Mutating an antibody Fv against antibiotic biosynthesis monooxygenase

The target, antibiotic biosynthesis monooxygenase from Alphaproteobacteria: MTAHIIETVTFRLEDGVSKQRFLETVAASTEFIKNRPGFIARRLSCGEDGTWVEHIEWATLEAAQSAAAALPKTESVRPFLDCINGPSAVLRHSVLAVSA

The starting antibody Fv: VH: QVQLQQSDAELVKPGASVKISCKASGYTKDDGIMHWVKQKPEQGLEWIGYIDLEKGKTKYNEKFKGKATLTADKSSSTAYMQLNSLTSEDSAVYFCKMRRGDYWGQGTTLTVSS VL: DIVMTQSQKFMSTSLGNRVSVTCKASQNVYLKLAWFQQKPGQSPKTLIYSADLRHSGVPDRFTGSGSGTDFTLTINNVQSEDLAEYFCQQDYNPPYTFGGGTKLEIK

Here is the predicted structure of the unmutated complex.
């Protein structure tokens, strides 16, 4: 069995962007991500302090990296990307060790 | 359709203060971020800061902290920029701009002259 | 601060030609790059946002390209009304800095 990759991104929204507006843009990003080779699962959450956490499971690191390269070139997800404060975004990749 | 109307040109003496206004109409409450931009002749454009017209939150270019103060009156949909301790270096055209869309004010010329 | 450099302060061309205005960022700004046109005595007008997306009502002859640090505004089939100054601006990280501008002259 090949170990899956967990992609975690923490970020904040740009000033003036409401949670509701952001969630409206998420639908297009979900459609993009679900159709990427190697996609397994996505969870997107928000803490009380306004910090968002993107958690995506990929079959391989290569799949995760290919999707990250394609994302900014996908016009339908530009509204989603525009909501995110770019400098606040922190991306990590890790090997899935335990799934329960 | 958003329209931005700025206050008239100002001629002021060094050391004074001035308050430039920018009244917005037709903007979407969901994104009321108003930017301010300075343009000196022959020197290009500088970003001063922004204010959220609905929430009042501000962000400043560090260069303009202490020089510019951004406020808003939500009831009149008007943003204000106060410029303090004026010098000849403050002589410029000042623009307001809504972040959402291509909506610029007409500009307000400030002349600081002794 | 992110420094935006437009290396050509002046460019001269003839009607119908193609010109390219360049802009270089001192740091990666991803796609957070806009192009503005300013005619004498007027407010700036947005031509391009997000590096390559044309603003509403902007003619197809204006094209943005690039990502990261190197960006280009291309004007095809230059018209007399394109006589203006062109600025880039990054909106990735405040302060949201502008390039120094490129004045386009038509001979």
């Amino acid at each position: 069995m090949t170990a899956h990759i967990i992609e975690t991104v923490t970020f904040r929204l740009e000033d003036g962007v409401s949670k509701q507006r952001f969630l409206e843009t998420v639908a297009a990003s979900t459609e993009f991500i679900k159709n990427r080779p190697g996609f397994i699962a996505r969870r997107l959450s928000c803490g009380e302090d306004g910090t968002w956490v993107e958690h995506i499971e990929w079959a391989t690191l290569e799949a995760a990296q290919s999707a990250a390269a394609a994302l900014p070139k996908t016009e339908s997800v530009r509204p989603f990307l525009d909501c995110i404060n770019g400098p606040s975004a922190v991306l990590r990749h890790s090997v899935l060790a335990v799934s329960a | 359709q958003v329209q931005l109307q700025q206050s008239d040109a100002e001629l002021v003496k060094p050391g004074a203060s001035v308050k430039i206004s920018c009244k917005a109409s037709g903007y979407t409450k969901d994104d009321g971020i108003m930017h301010w931009v300075k343009q000196k002749p022959e020197q290009g454009l500088e970003w001063i800061g922004y204010i959220d017209l609905e929430k009042g939150k501000t962000k400043y270019n560090e260069k303009f902290k202490g020089k510019a103060t951004l406020t808003a009156d939500k009831s009149s949909s008007t943003a204000y920029m106060q410029l303090n301790s004026l010098t000849s270096e403050d002589s410029a055209v000042y623009f307001c701009k809504m972040r959402r869309g291509d909506y610029w004010g007409q500009g307000t010329t400030l002349t600081v002259s002794s | 601060d992110i420094v935006m450099t437009q290396s050509q302060k002046f460019m001269s061309t003839s009607l119908g030609n193609r010109v390219s205005v360049t802009c270089k960022a001192s740091q990666n700004v991803y796609l957070k790059l806009a192009w503005f046109q300013q005619k004498p005595g007027q407010s700036p007008k947005t031509l391009i946002y997000s590096a390559d997306l044309r603003h509403s009502g902007v003619p197809d002859r204006f094209t943005g390209s690039g990502s990261g640090t190197d960006f280009t505004l291309t004007i095809n089939n230059v018209q007399s009304e394109d006589l203006a100054e062109y600025f880039c601006q990054q909106d990735y990280n405040p302060p949201y800095t502008f390039g120094g501008g490129t004045k386009l002259e038509i001979k």

The heavy chain meets the target's E14 to V17 loop and the nearby helical R21. The light chain covers a largely helical stretch of the target from P72 to A89. Numbering is sequential along each chain. All structures and outcomes here are computed predictions, which may not match real binding.

What happens with heavy-chain Y50L and R100E? The result is a large predicted loss, and the variant cannot be placed reliably on the target. Leucine lacks the hydroxyl available to Y50 for its hydrogen bond with target D15. That may outweigh any relief from removing the positive R100 beside target R21.

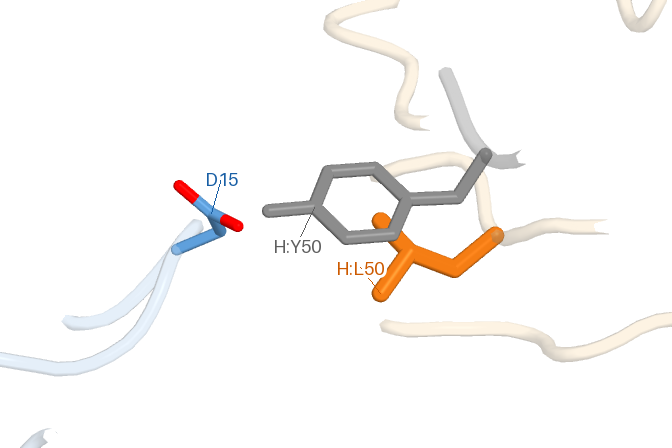
Heavy-chain Y50L beside target D15, with the old side chain gray, the new one orange and the target blue. Dashes in these pictures mark polar contacts in a single prediction; the text goes by what most predictions agree on, which may be fewer bonds.

How do heavy-chain K57S and light-chain Y92F fare? They rank far worse than the start, with no dependable binding position. Serine cannot replace the salt bridge from K57 to target D15, a plausible cost. Phenylalanine keeps the ring that lies against target G86 and P87, though its missing hydroxyl could also matter.

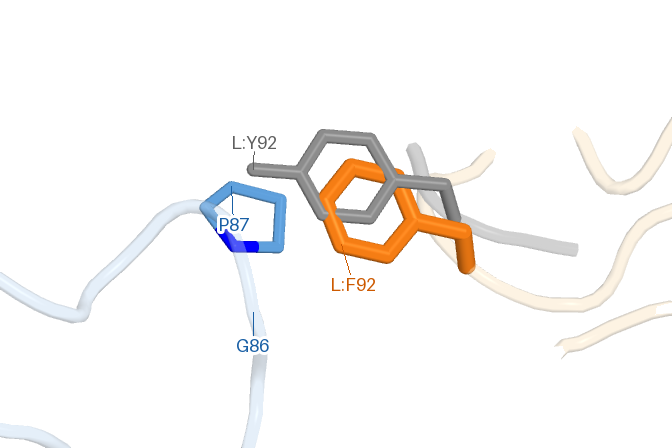
Light-chain Y92F with target G86 and P87.

What about heavy-chain D30Y and R99K? Predicted binding is much weaker, and the new contacts are uncertain. Originally, D30 hydrogen-bonds to target S18 and rests against target R21, while R99 bonds to the target's D15 backbone. Bulky tyrosine and shorter lysine may not reproduce that geometry.

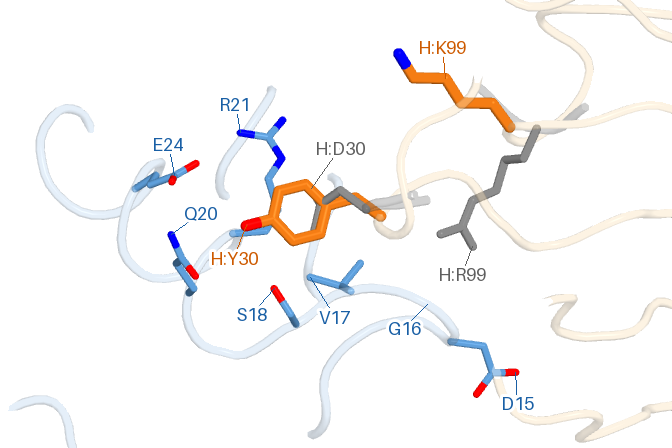
Heavy-chain D30Y and R99K near target D15, S18 and R21.

What comes of heavy-chain R100Y with light-chain K32E? A large predicted loss follows, leaving the complex poorly defined. Tyrosine removes a like charge near target R21, but glutamate reverses the charge that pairs with target D82, probably turning attraction into repulsion.

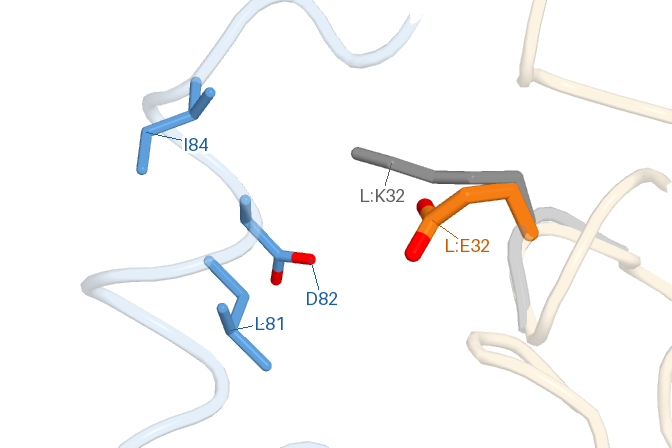
Light-chain K32E laid onto the earlier design's pose, with target L81, D82 and I84.

How does the Fv respond to heavy-chain I33L and D52N plus light-chain Y96F? It ranks far worse and has no trustworthy placement. I33 sits against target D15 and G16, whereas D52 only grazes target G16, and Y96 target E14. Leucine's different branching might spoil the fit, but the three effects cannot be separated.

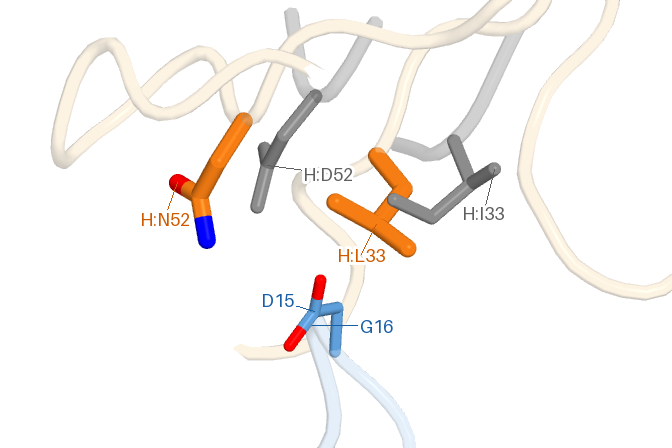
Heavy-chain I33L and D52N beside target D15 and G16.

What if heavy-chain D31E accompanies light-chain Y92N? Predicted binding is far weaker, with no clear arrangement of the partners. D31 has little contact with target G16, so the likelier cost is trading the broad ring over target G86 and P87 for a small polar amide.

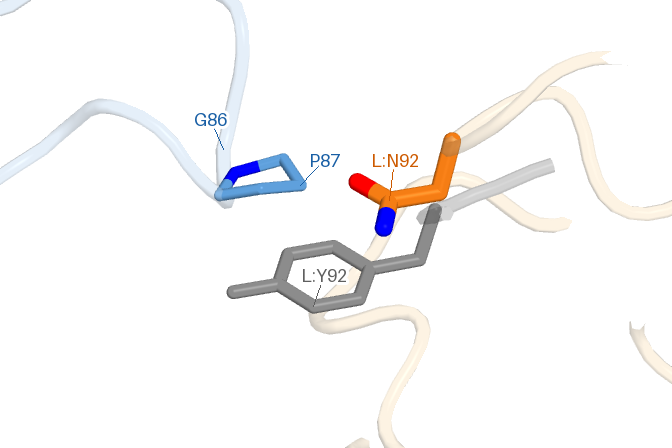
Light-chain Y92N next to target G86 and P87.

And heavy-chain D31E and I33V with light-chain Y92K? This is another large predicted loss without a reliable pose, so the start remains the running best. Valine offers less surface to target D15 and G16, and flexible, charged lysine seems a poor substitute for a ring against target P87.

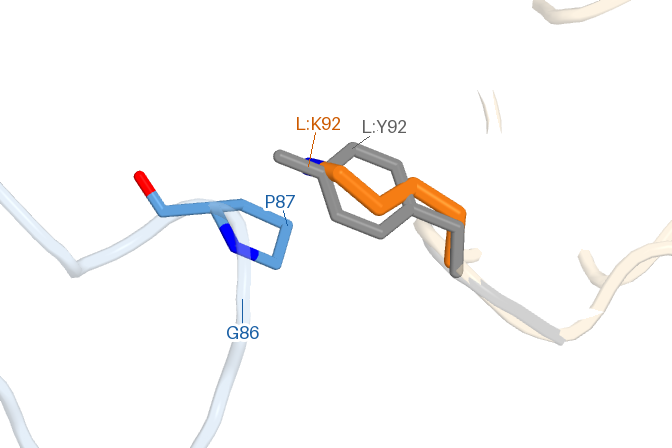
Light-chain Y92K laid onto the earlier design's pose, with target G86 and P87.

What do light-chain D52T and D91S do? They bring a predicted gain, and both enter the running best. Position 52 exchanges a salt bridge with target R78 for a hydrogen bond, while 91 has no lasting target contact before or after. Elsewhere, light-chain K32 gains a salt bridge to target E14 and a hydrogen bond to the target's I84 backbone, and heavy-chain R100 settles against target R21. Removing the acidic groups may free K32 to engage the target, though neither mutation is tested alone.

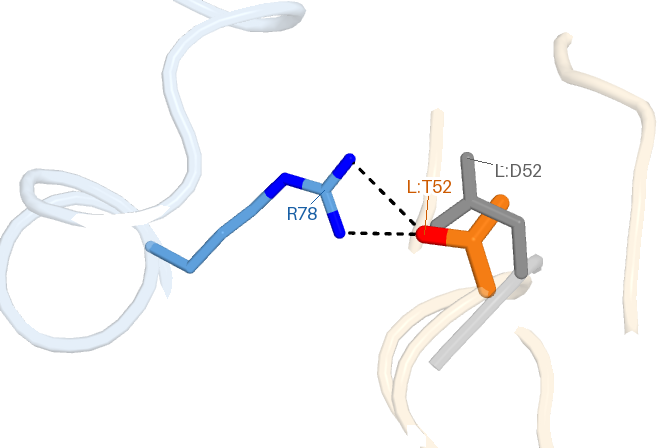
Light-chain D52T beside target R78.

Where do heavy-chain R100K and light-chain T52K lead? The variant ranks far worse than the new running best. K100 keeps the like charge near target R21 but loses arginine's packing there. K52 gives up the hydrogen bond to target R78, whose positive charge may repel it.

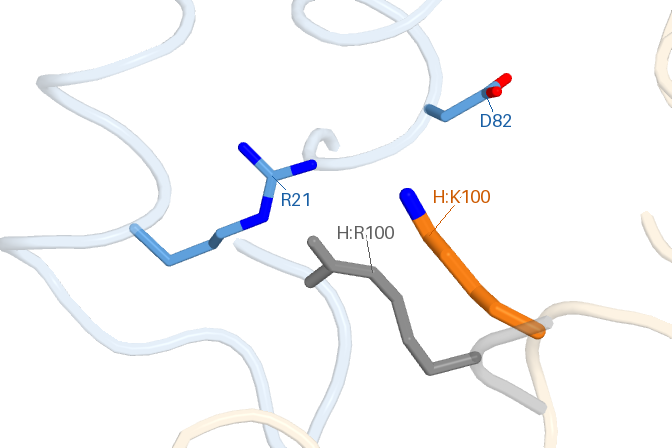
Heavy-chain R100K with target R21 and D82.

How about light-chain L53Y and N93L? Predicted binding is weaker. Leucine at 53 lies against target E75 and R78, but tyrosine holds neither, perhaps because its ring fits poorly. Position 93 still meets target P87, while heavy-chain R100 loses its packing against target R21.

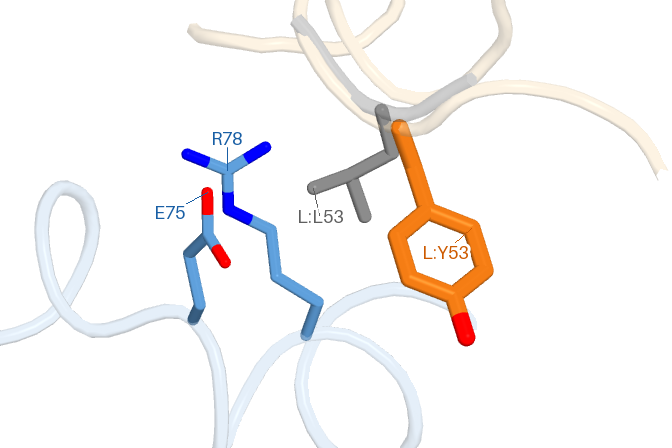
Light-chain L53Y near target E75 and R78.

What is the effect of light-chain V29I, L33F and L53I? The variant ranks better, and all three are carried forward. I53 rests against target E75 and R78 as leucine does, and positions 29 and 33 make no consistent target contact in either form. The contacts do not explain this gain.

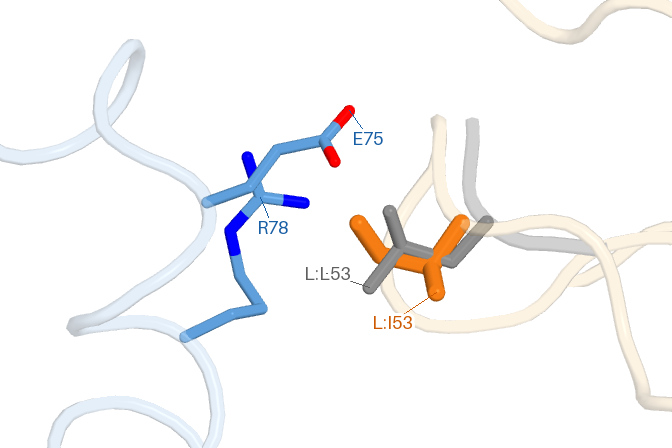
Light-chain L53I near target E75 and R78.

What follows from heavy-chain R100L and light-chain Y92I? The predicted loss is large, and the Fv's position becomes uncertain. Leucine removes the like charge beside target R21 but replaces a side chain that also packs there. Isoleucine, though hydrophobic, may not cover target G86 and P87 as a flat ring can.

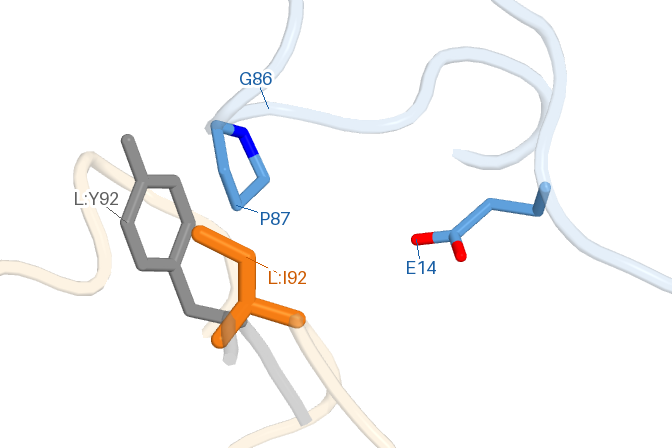
Light-chain Y92I with target E14, G86 and P87.

How do heavy-chain D102Q and light-chain Y30W compare? Predicted binding is stronger, and both join the running best. Tyrosine at 30 has no steady hold on the target, whereas the larger tryptophan reaches target I84, G86 and A89. This added nonpolar packing is a likely explanation, although position 102, without a stable target contact in either form, could contribute indirectly.

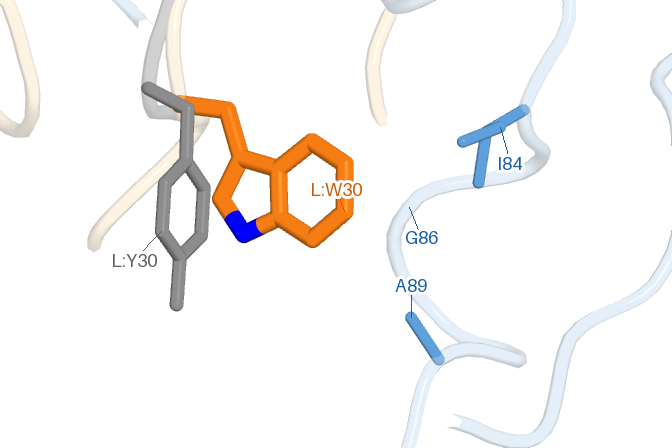
Light-chain Y30W with target I84, G86 and A89.

What changes with heavy-chain D31G and R99V? The variant ranks worse. Position 31 still only brushes target G16, but valine loses arginine's hydrogen bond to the target's D15 backbone. Light-chain W30 also loses its packing, suggesting that the disturbance spreads across the interface.

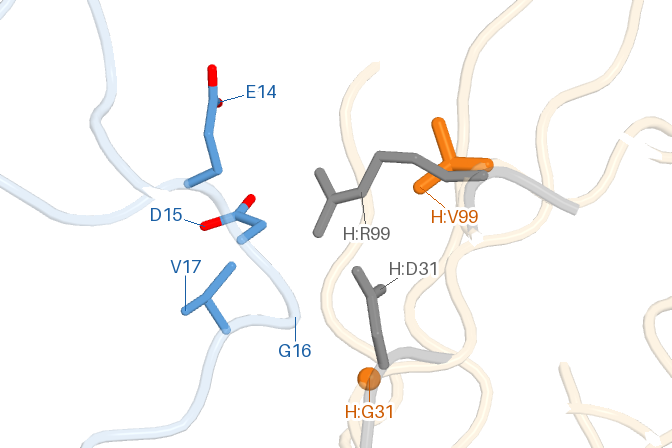
Heavy-chain R99V and D31G along target E14 to V17.

What happens when heavy-chain D30E joins light-chain L31F and T52D? There is a predicted loss. E30 lets go of target R21, and F31 keeps target R78 while trading target P72 for L81. D52 restores the salt bridge to target R78 but sits near the negative target E75, which light-chain I53 no longer packs against. These costs apparently outweigh a new hydrogen bond from light-chain Y92 to the target's G86 backbone.

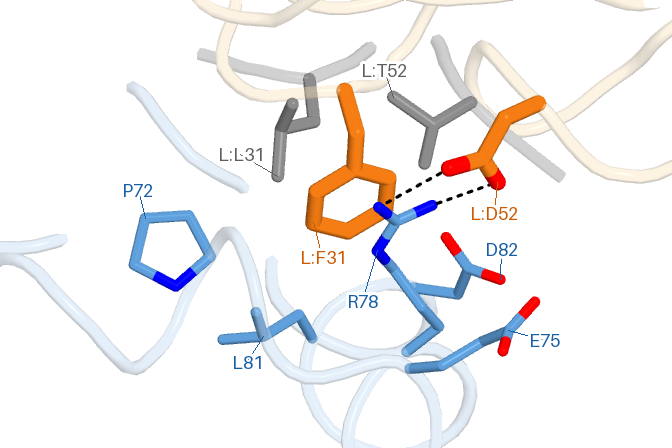
Light-chain L31F and T52D among target P72, E75, R78 and L81.

How do light-chain I53L, Y92L and N93T perform? They rank far worse. L53 preserves the contacts with target E75 and R78, but L92 loses target G86 while keeping P87, and T93 scarcely reaches that proline. Light-chain W30 loses its packing too, so the damage seems to center on the target's I84 to A89 stretch.

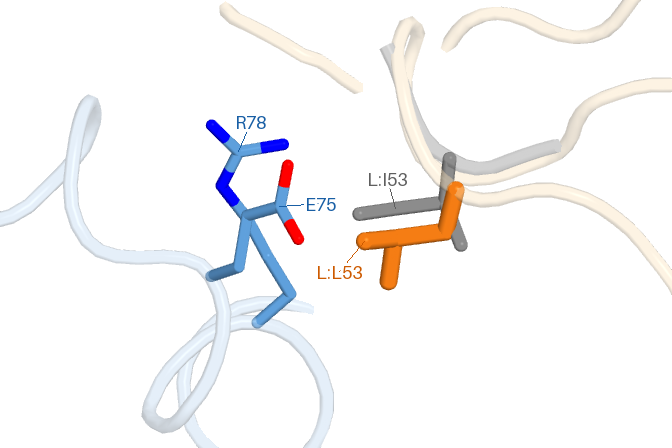
Light-chain I53L beside target E75 and R78.

What about light-chain K32L and T52K? Predicted binding is much weaker, and no reliable complex emerges. Leucine cannot supply the salt bridge from K32 to target E14 or its hydrogen bonds to the target backbone at D82 and I84. Lysine at 52 may again be repelled by target R78, threonine's hydrogen-bond partner.

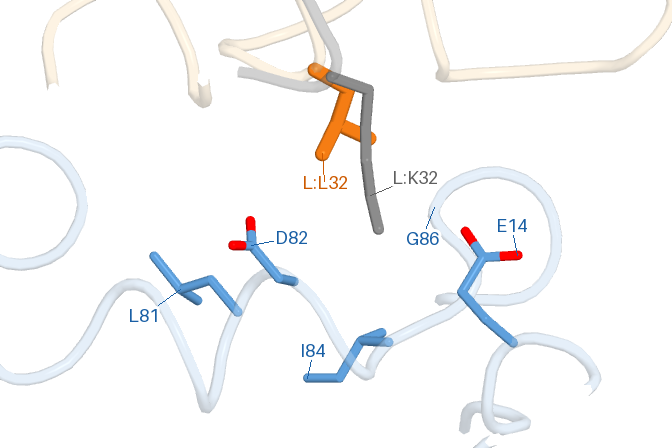
Light-chain K32L laid onto the earlier design's pose, with target E14, D82 and I84.

What results from heavy-chain R100H and light-chain T52S? The pair gives a predicted loss. Histidine only skims target R21, serine keeps the hydrogen bond to target R78, and light-chain K32 and Y92 gain bonds to the target backbone at L81 and G86, respectively. These contacts leave the loss unexplained.

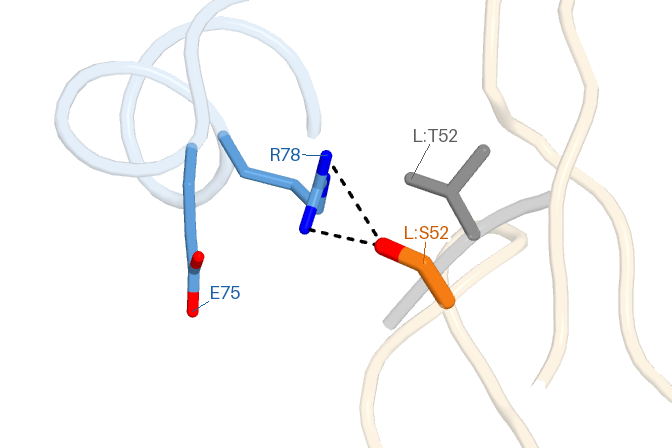
Light-chain T52S with target E75 and R78.

The best design overall ranks far better than the start and has a confidently predicted interface. It carries heavy-chain D102Q and light-chain V29I, Y30W, L33F, D52T, L53I and D91S.

Its sequence: VH: QVQLQQSDAELVKPGASVKISCKASGYTKDDGIMHWVKQKPEQGLEWIGYIDLEKGKTKYNEKFKGKATLTADKSSSTAYMQLNSLTSEDSAVYFCKMRRGQYWGQGTTLTVSS VL: DIVMTQSQKFMSTSLGNRVSVTCKASQNIWLKFAWFQQKPGQSPKTLIYSATIRHSGVPDRFTGSGSGTDFTLTINNVQSEDLAEYFCQQSYNPPYTFGGGTKLEIK

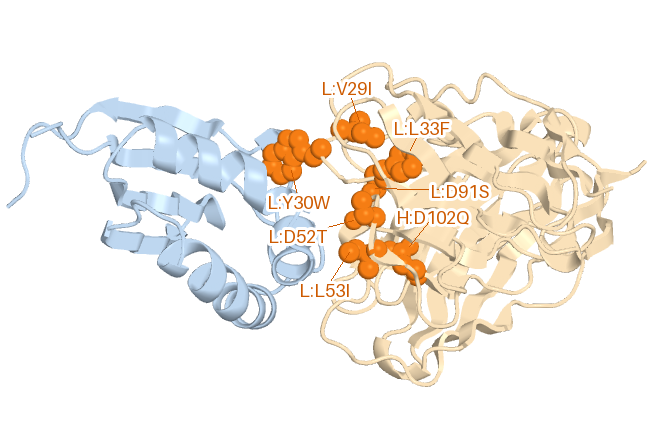
The whole final complex, with the target pale blue, the binder pale orange and side chains that differ from the start as orange spheres.

What does this target want from a binder? The predictions favor surrounding target D15 with positive charge and hydrogen-bond donors, here heavy-chain Y50, K57 and R99, with heavy-chain I33 packed alongside. They also favor light-chain K32, whose amine links target E14 with the target backbone at D82 and I84.

Aromatic rings appear to suit the target's I84 to A89 stretch, with tryptophan at light-chain 30 and tyrosine at light-chain 92. Around target E75 and R78, the preference is for moderately sized neutral side chains: light-chain L31, T52 and I53.

The predictions argue against lysine at light-chain 52, tyrosine at light-chain 53, and removing the partners of the target's acidic residues. Every variant replacing light-chain Y92 or heavy-chain R100 also ranks worse, despite the latter's like charge near target R21. Because the mutations always come in groups, these preferences are better supported in combination than singly.